Target, a barstar (barnase inhibitor) domain-containing protein from Pseudoalteromonadaceae: MALDLHIMENGQPKEWIYAIDSERWSLFNEAFEIFKAKTGLVIDQYSDTKFSSGLQNLIDILNSVAPQYGNSADLFSEFISVLESAESNGKNVIFVGD

Starting nanobody, numbered sequentially along the chain: QVQLVESGGGLVQVGGSLRLSCVVSGSDISGQFMGWYRQAPGKRREMVADIFRSGSTFYAGSVKGRFTISRDNAKKTSYLQMNNVKPEDTGVYYCRLLGGGIYWGQGTQVTVSS

This is the structural model for those sequences.
Amino acid sequence: MALDLHIMENGQPKEWIYAIDSERWSLFNEAFEIFKAKTGLVIDQYSDTKFSSGLQNLIDILNSVAPQYGNSADLFSEFISVLESAESNGKNVIFVGD
Amino acid sequence: QVQLVESGGGLVQVGGSLRLSCVVSGSDISGQFMGWYRQAPGKRREMVADIFRSGSTFYAGSVKGRFTISRDNAKKTSYLQMNNVKPEDTGVYYCRLLGGGIYWGQGTQVTVSS
Repeated sequence: MALDLHIMENGQPKEWIYAIDSERWSLFNEAFEIFKAKTGLVIDQYSDTKFSSGLQNLIDILNSVAPQYGNSADLFSEFISVLESAESNGKNVIFVGD
Repeated sequence: QVQLVESGGGLVQVGGSLRLSCVVSGSDISGQFMGWYRQAPGKRREMVADIFRSGSTFYAGSVKGRFTISRDNAKKTSYLQMNNVKPEDTGVYYCRLLGGGIYWGQGTQVTVSS
């Protein structure tokens, strides 16, 4: 089971760019809980989450959490780089559950 | 403009080997993330192998020990060496460059026959 990330076009998921498998989920879940506490947006494995704004907030949270997971620094760096690439290019992202 | 072109796909017998290549134009690849992904008909695209910015590699459990990702920065090329292939390795293989943007190749078909 994985949470898939897509670039959105015309309100629809188009370009697949990343997947959060169970290993990545266990690493990133703390950041998602902090994100939920700060923004009210829930990122979970079973539903879709659209980002038209607020992606930088998630990036900042991931950067703040990542030092606690030093052995997994490469996995955090990859996820952050995916999000930064989308943000810097003005792309909207959707997290697709199931 | 950044372009990725995969090559080396084709028909291979179970237990055989193939080497895939991904040539990048319009960008350097040194210090970037490079990866190989695959998609079988009716299935989700999945990561096969990654090279991180650190130079570390990461493999899907299903290919670990059988596949090797590498790169040649001077030739701007990533390679996927596929050994001891299995029927479940059949699919379209995509190269991804992550750096400054997210870039994909067009894919190369790998078909494992028994």

All structures and binding outcomes here were computational predictions, and none was measured experimentally.

## Variant 1

Modeling suggested that, upon Ser56→Lys, Phe58→Ile, Arg96→Trp and Ile102→Ser, the binder lost much of its affinity. No reliable pose emerged, and the starting design remained the reference. There, Ser56 hydrogen-bonded to target Asp74, Phe58 grazed target Glu23 and Arg24, and Ile102 rested against target Ile17, Val82 and Ser85. Arg96 hydrogen-bonded to the target's Ile17 backbone and formed a salt bridge with its Glu78. No single edit could be blamed.

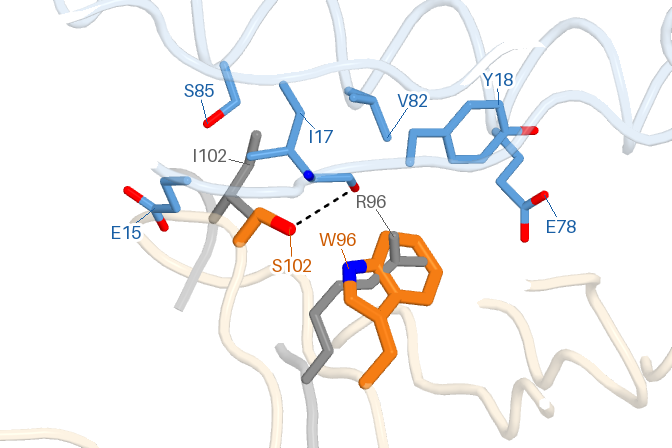
Arg96→Trp and Ile102→Ser near target Ile17, Glu78, Val82 and Ser85, with old side chains gray, new ones orange and target residues blue. Only one of the repeated predictions is pictured each time, with dashes for its possible hydrogen bonds; some don't hold up in repeat predictions, and the text doesn't count them.

## Variant 2

With Arg96→Ile alone in CDR3, binding would probably be severely compromised. The model could not place this binder with confidence. Isoleucine's side chain offers neither a hydrogen-bond donor for the target's Ile17 backbone nor a charge for its Glu78, which may explain the drop.

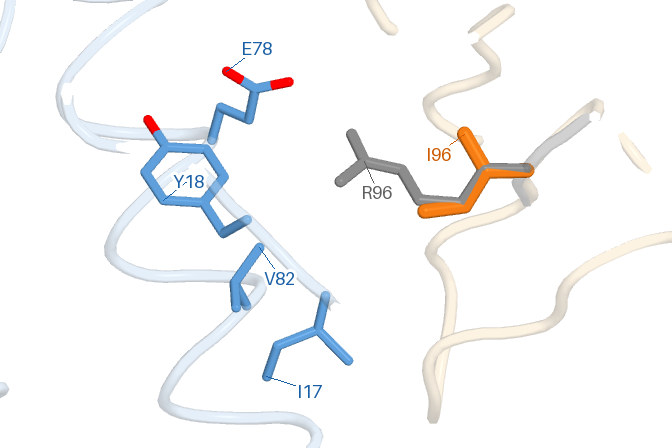
Arg96→Ile laid onto the reference pose, near target Ile17, Tyr18, Glu78 and Val82.

## Variant 3

The predicted consequence of Phe58→Trp in CDR2 was strengthened binding. Where phenylalanine had only skimmed the surface, tryptophan hydrogen-bonded to target Glu23 and packed against target Arg24 and Leu75. Its larger ring and NH donor seemed to suit this partly polar, partly hydrophobic patch. Binder Met47 also gained packing with target Tyr18, Ala19 and Arg24. This variant became the reference.

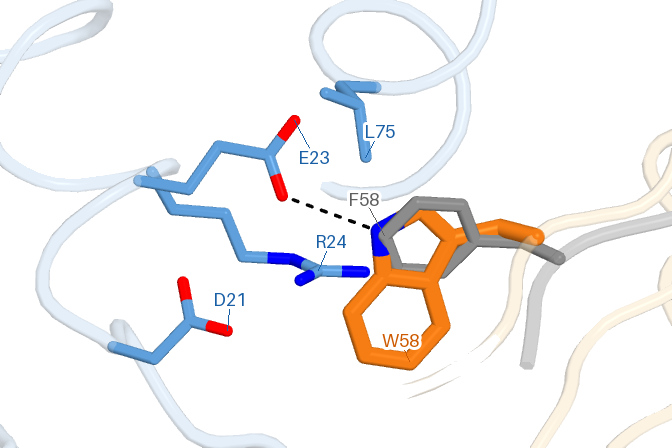
Phe58→Trp beside target Glu23, Arg24 and Leu75.

## Variant 4

With Ser56→Gly, Gly99→Ser, Gly100→Lys and Gly101→Asp, the reference was predicted to be outperformed. The glycines at 100 and 101 had merely brushed target Ser85 and Asn89. Now Lys100 hydrogen-bonded through its backbone to Ser85, and Asp101 hydrogen-bonded to Asn89. Gly56 gave up the hydrogen bond to target Asp74, while position 99 still had no lasting contact. Better anchoring of CDR3 was a plausible cause, though no edit was isolated. All four were carried forward.

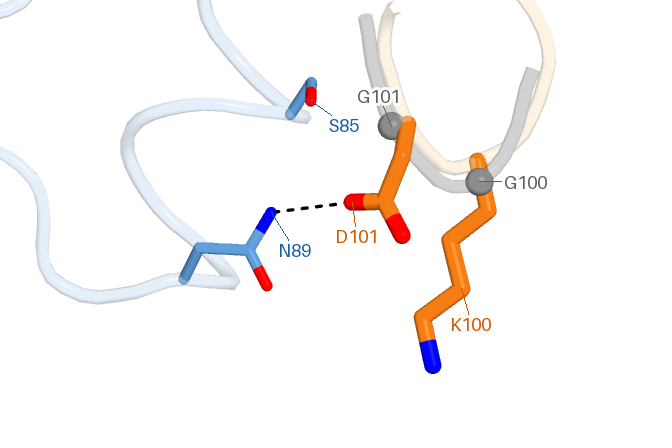
Gly100→Lys and Gly101→Asp beside target Ser85 and Asn89.

## Variant 5

Modeling suggested that, upon Phe52→Glu in CDR2, affinity fell sharply. The phenyl ring had lain against target Asp74, Leu75 and Glu78, and the variant had no dependable pose. Glutamate probably sacrificed that packing while bringing negative charge close to the acidic side chains.

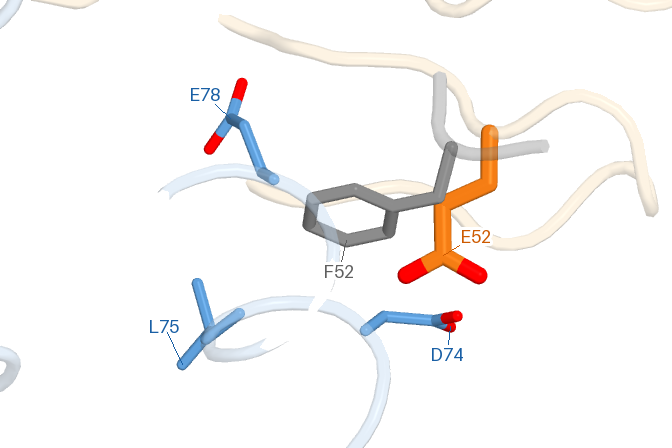
Phe52→Glu laid onto the reference pose, near target Asp74, Leu75 and Glu78.

## Variant 6

With Phe52→Asn, binding would probably be badly impaired. The binder's placement was again uncertain. Asparagine is neutral, so charge repulsion could not be the whole explanation at this position; losing the ring's packing against target Leu75 and its neighbors seemed the common factor.

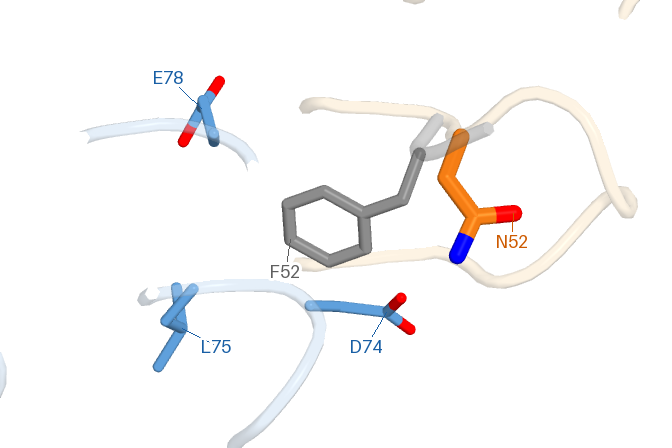
Phe52→Asn laid onto the reference pose, near target Asp74, Leu75 and Glu78.

## Variant 7

The computed consequence of Asp50→Ser in CDR2 was stronger binding. Aspartate had formed a salt bridge with target Arg24 but sat close to the like-charged target Glu78. Serine hydrogen-bonded to Glu78 instead, apparently turning repulsion into attraction.

Binder Met47 gained packing with target Trp16. The gain came despite binder Arg44 losing its hydrogen bond to the target's Gly97 backbone and binder Arg96 losing its salt bridge with Glu78. Ser50 was kept in the new reference.

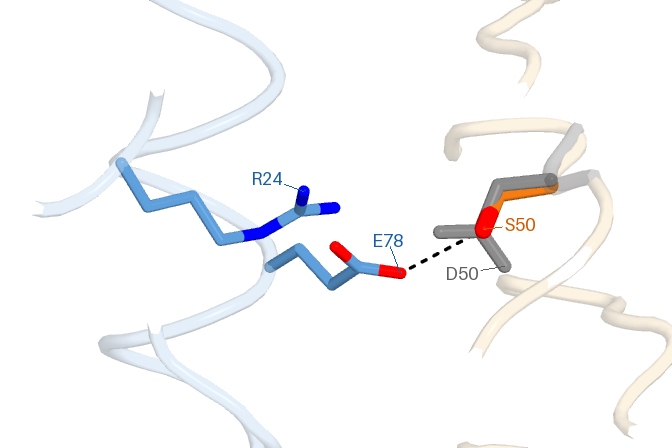
Asp50→Ser with target Arg24 and Glu78.

## Variant 8

Against Arg96→Asn, the reference was predicted to be much the better binder. Arginine had still reached the target's Ile17 backbone, whereas the shorter asparagine made no stable contact. The pose shifted, separating binder Met47 from target Trp16 and breaking the hydrogen bond from binder Arg53 to target Ser81. Since the Glu78 salt bridge was already gone, arginine's value probably lay in being a donor long enough to reach that backbone.

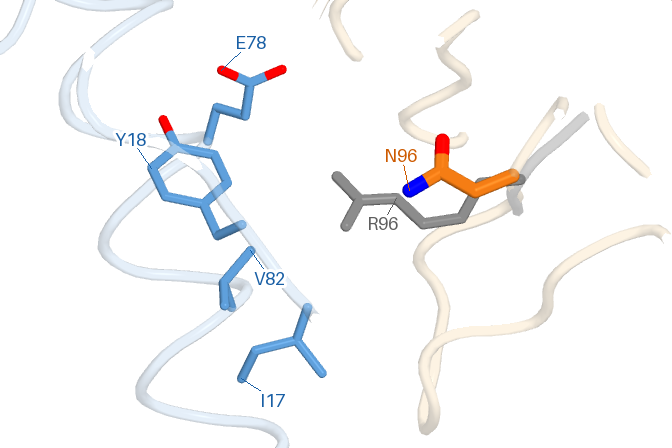
Arg96→Asn near target Ile17, Tyr18, Glu78 and Val82.

## Variant 9

Modeling suggested that, upon Phe52→Ser, the binder lost a great deal of affinity. It found no convincing pose. A small hydroxyl side chain presumably could not cover the surface that phenylalanine occupied across target Asp74, Leu75 and Glu78.

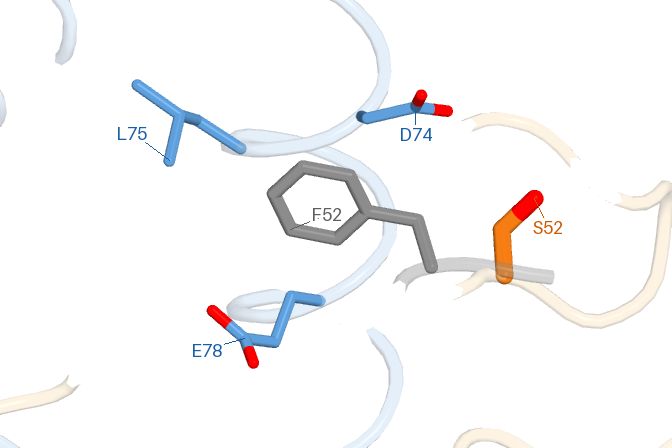
Phe52→Ser near target Asp74, Leu75 and Glu78.

## Variant 10

With Ser50→Gly, binding would probably be compromised. The hydrogen bond to target Glu78 disappeared, leaving glycine without a consistent contact. Binder Arg96 regained its salt bridge with Glu78, but binder Met47 lost packing with target Trp16 and Tyr18, and binder Arg53 let go of target Ser81. Serine's hydroxyl thus seemed useful in itself, beyond removing aspartate's charge.

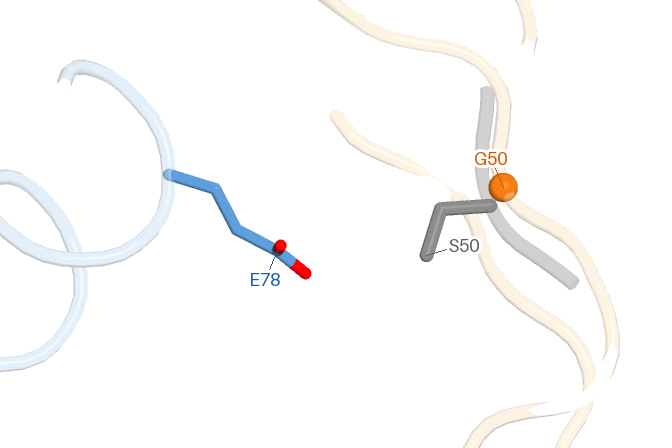
Ser50→Gly beside target Glu78.

## Variant 11

The predicted consequence of Phe52→Lys was greatly weakened binding. A positive charge might have complemented target Asp74 and Glu78, yet no trustworthy pose resulted. A flexible, charged chain was apparently no substitute for the flat ring.

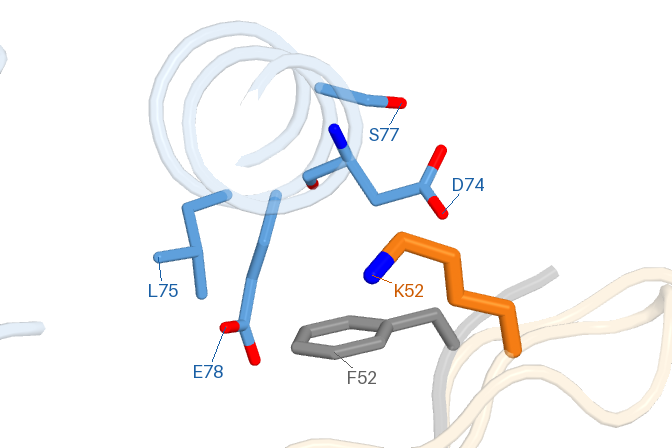
Phe52→Lys near target Asp74, Leu75, Ser77 and Glu78.

## Variant 12

Against Phe52→Trp, the reference was expected to bind far better. Even with an aromatic ring retained, the model could not settle on a pose. The bulkier indole may not have fitted against target Asp74, Leu75 and Glu78, suggesting that this site depended on phenylalanine's particular size and shape.

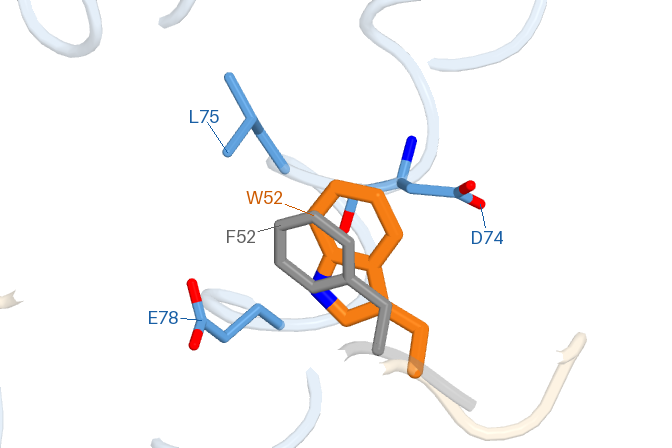
Phe52→Trp near target Asp74, Leu75 and Glu78.

## Variant 13

Modeling suggested that, upon Gly56→Phe in CDR2, the binder lost affinity. Both residues made only glancing contact with target Asp74, so the contacts did not explain the decline. Glycine stayed.

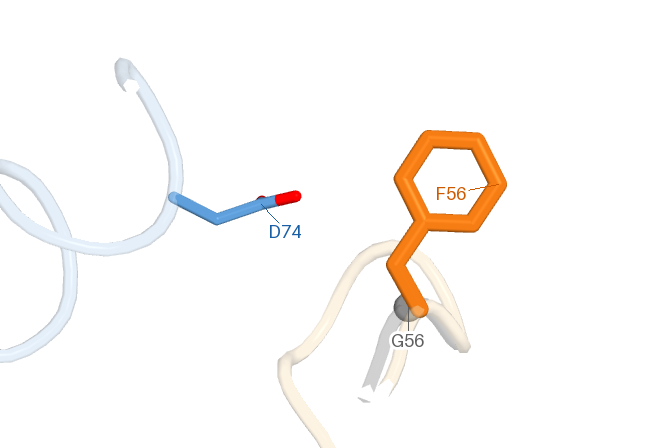
Gly56→Phe near target Asp74.

## Variant 14

With Phe33→Trp in CDR1, binding would probably be much poorer. Tryptophan packed against target Ser77, Glu78 and Ser81, as phenylalanine had, but binder Arg53 lost its hydrogen bond to Ser81. The extra bulk may have disturbed the local fit, although the contacts hardly accounted for so large a drop.

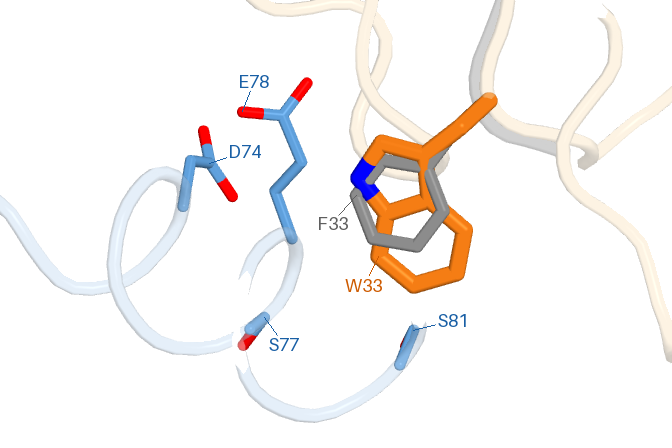
Phe33→Trp beside target Ser77, Glu78 and Ser81.

## Variant 15

The modeled consequence of Phe33→Ile was substantially weakened binding. Isoleucine kept the packing with target Glu78 but not with Ser77 or Ser81. Binder Met47 lost contact with target Trp16, and binder Trp58 lost its hydrogen bond to target Glu23.

New hydrogen bonds, from binder Arg53 to target Ser77 and from the binder's Gly61 backbone to Glu23, did not compensate, nor did the restored salt bridge between binder Arg96 and Glu78. With both larger and smaller replacements faring poorly, phenylalanine seemed the best fit for this helix face.

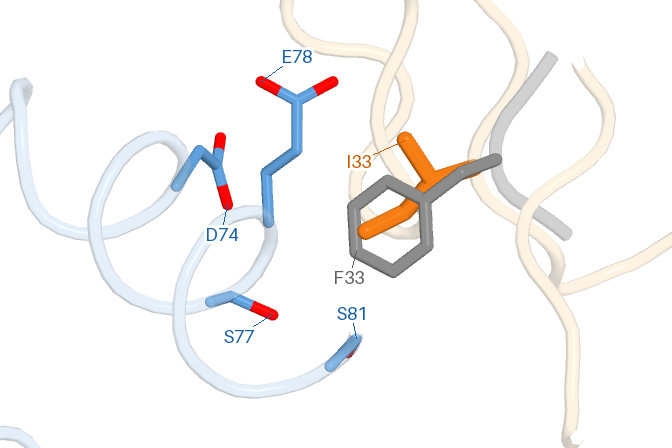
Phe33→Ile near target Ser77, Glu78 and Ser81.

## Variant 16

Against Phe33→Thr, Ser50→Tyr, Arg96→Asn and Ile102→Trp together, the reference was predicted to be by far the stronger binder. No credible pose was obtained. The edits replaced the ring lying on target Ser77, Glu78 and Ser81, the serine bonded to Glu78, and the arginine and isoleucine that met target Ile17. Arg96→Asn had been damaging alone, but the others' contributions could not be separated.

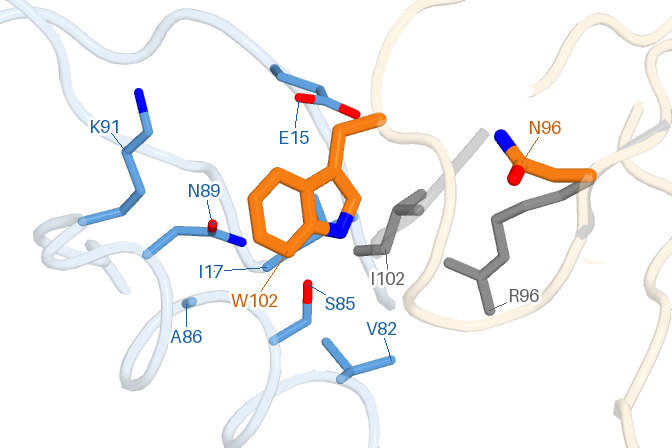
Arg96→Asn and Ile102→Trp laid onto the reference pose, near target Glu15, Ile17, Val82 and Ser85.

## Final design and target preferences

Variant 7 was the best overall, with a confidently modeled interface and far better predicted binding than the start. It carried Asp50→Ser, Ser56→Gly, Phe58→Trp, Gly99→Ser, Gly100→Lys and Gly101→Asp.

Final sequence: QVQLVESGGGLVQVGGSLRLSCVVSGSDISGQFMGWYRQAPGKRREMVASIFRSGGTWYAGSVKGRFTISRDNAKKTSYLQMNNVKPEDTGVYYCRLLSKDIYWGQGTQVTVSS

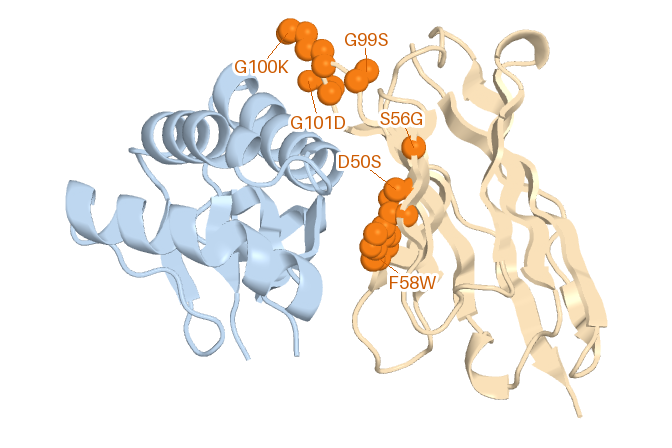
The final complex, with the target pale blue, the binder pale orange and side chains differing from the start as orange spheres.

The predictions favored phenylalanine at binder positions 33 and 52, against the target helix spanning Asp74 to Ser81, and arginine at 96, reaching the target's Ile17 backbone. They preferred a small, neutral hydrogen-bond donor at 50 for target Glu78, and tryptophan at 58 for target Glu23, Arg24 and Leu75. Lys100 and Asp101, bonded to target Ser85 and Asn89, were supported only as part of a group.

The framework contributed contacts that were never directly tested: binder Tyr37, Arg45, Met47 and Trp104 packed against target Trp16, and binder Arg44 paired with target Asp4 and Asp98.

The predictions argued against aspartate or glycine at 50, phenylalanine at 56, shorter side chains at 96, and every replacement tried at 33 and 52, including tryptophan.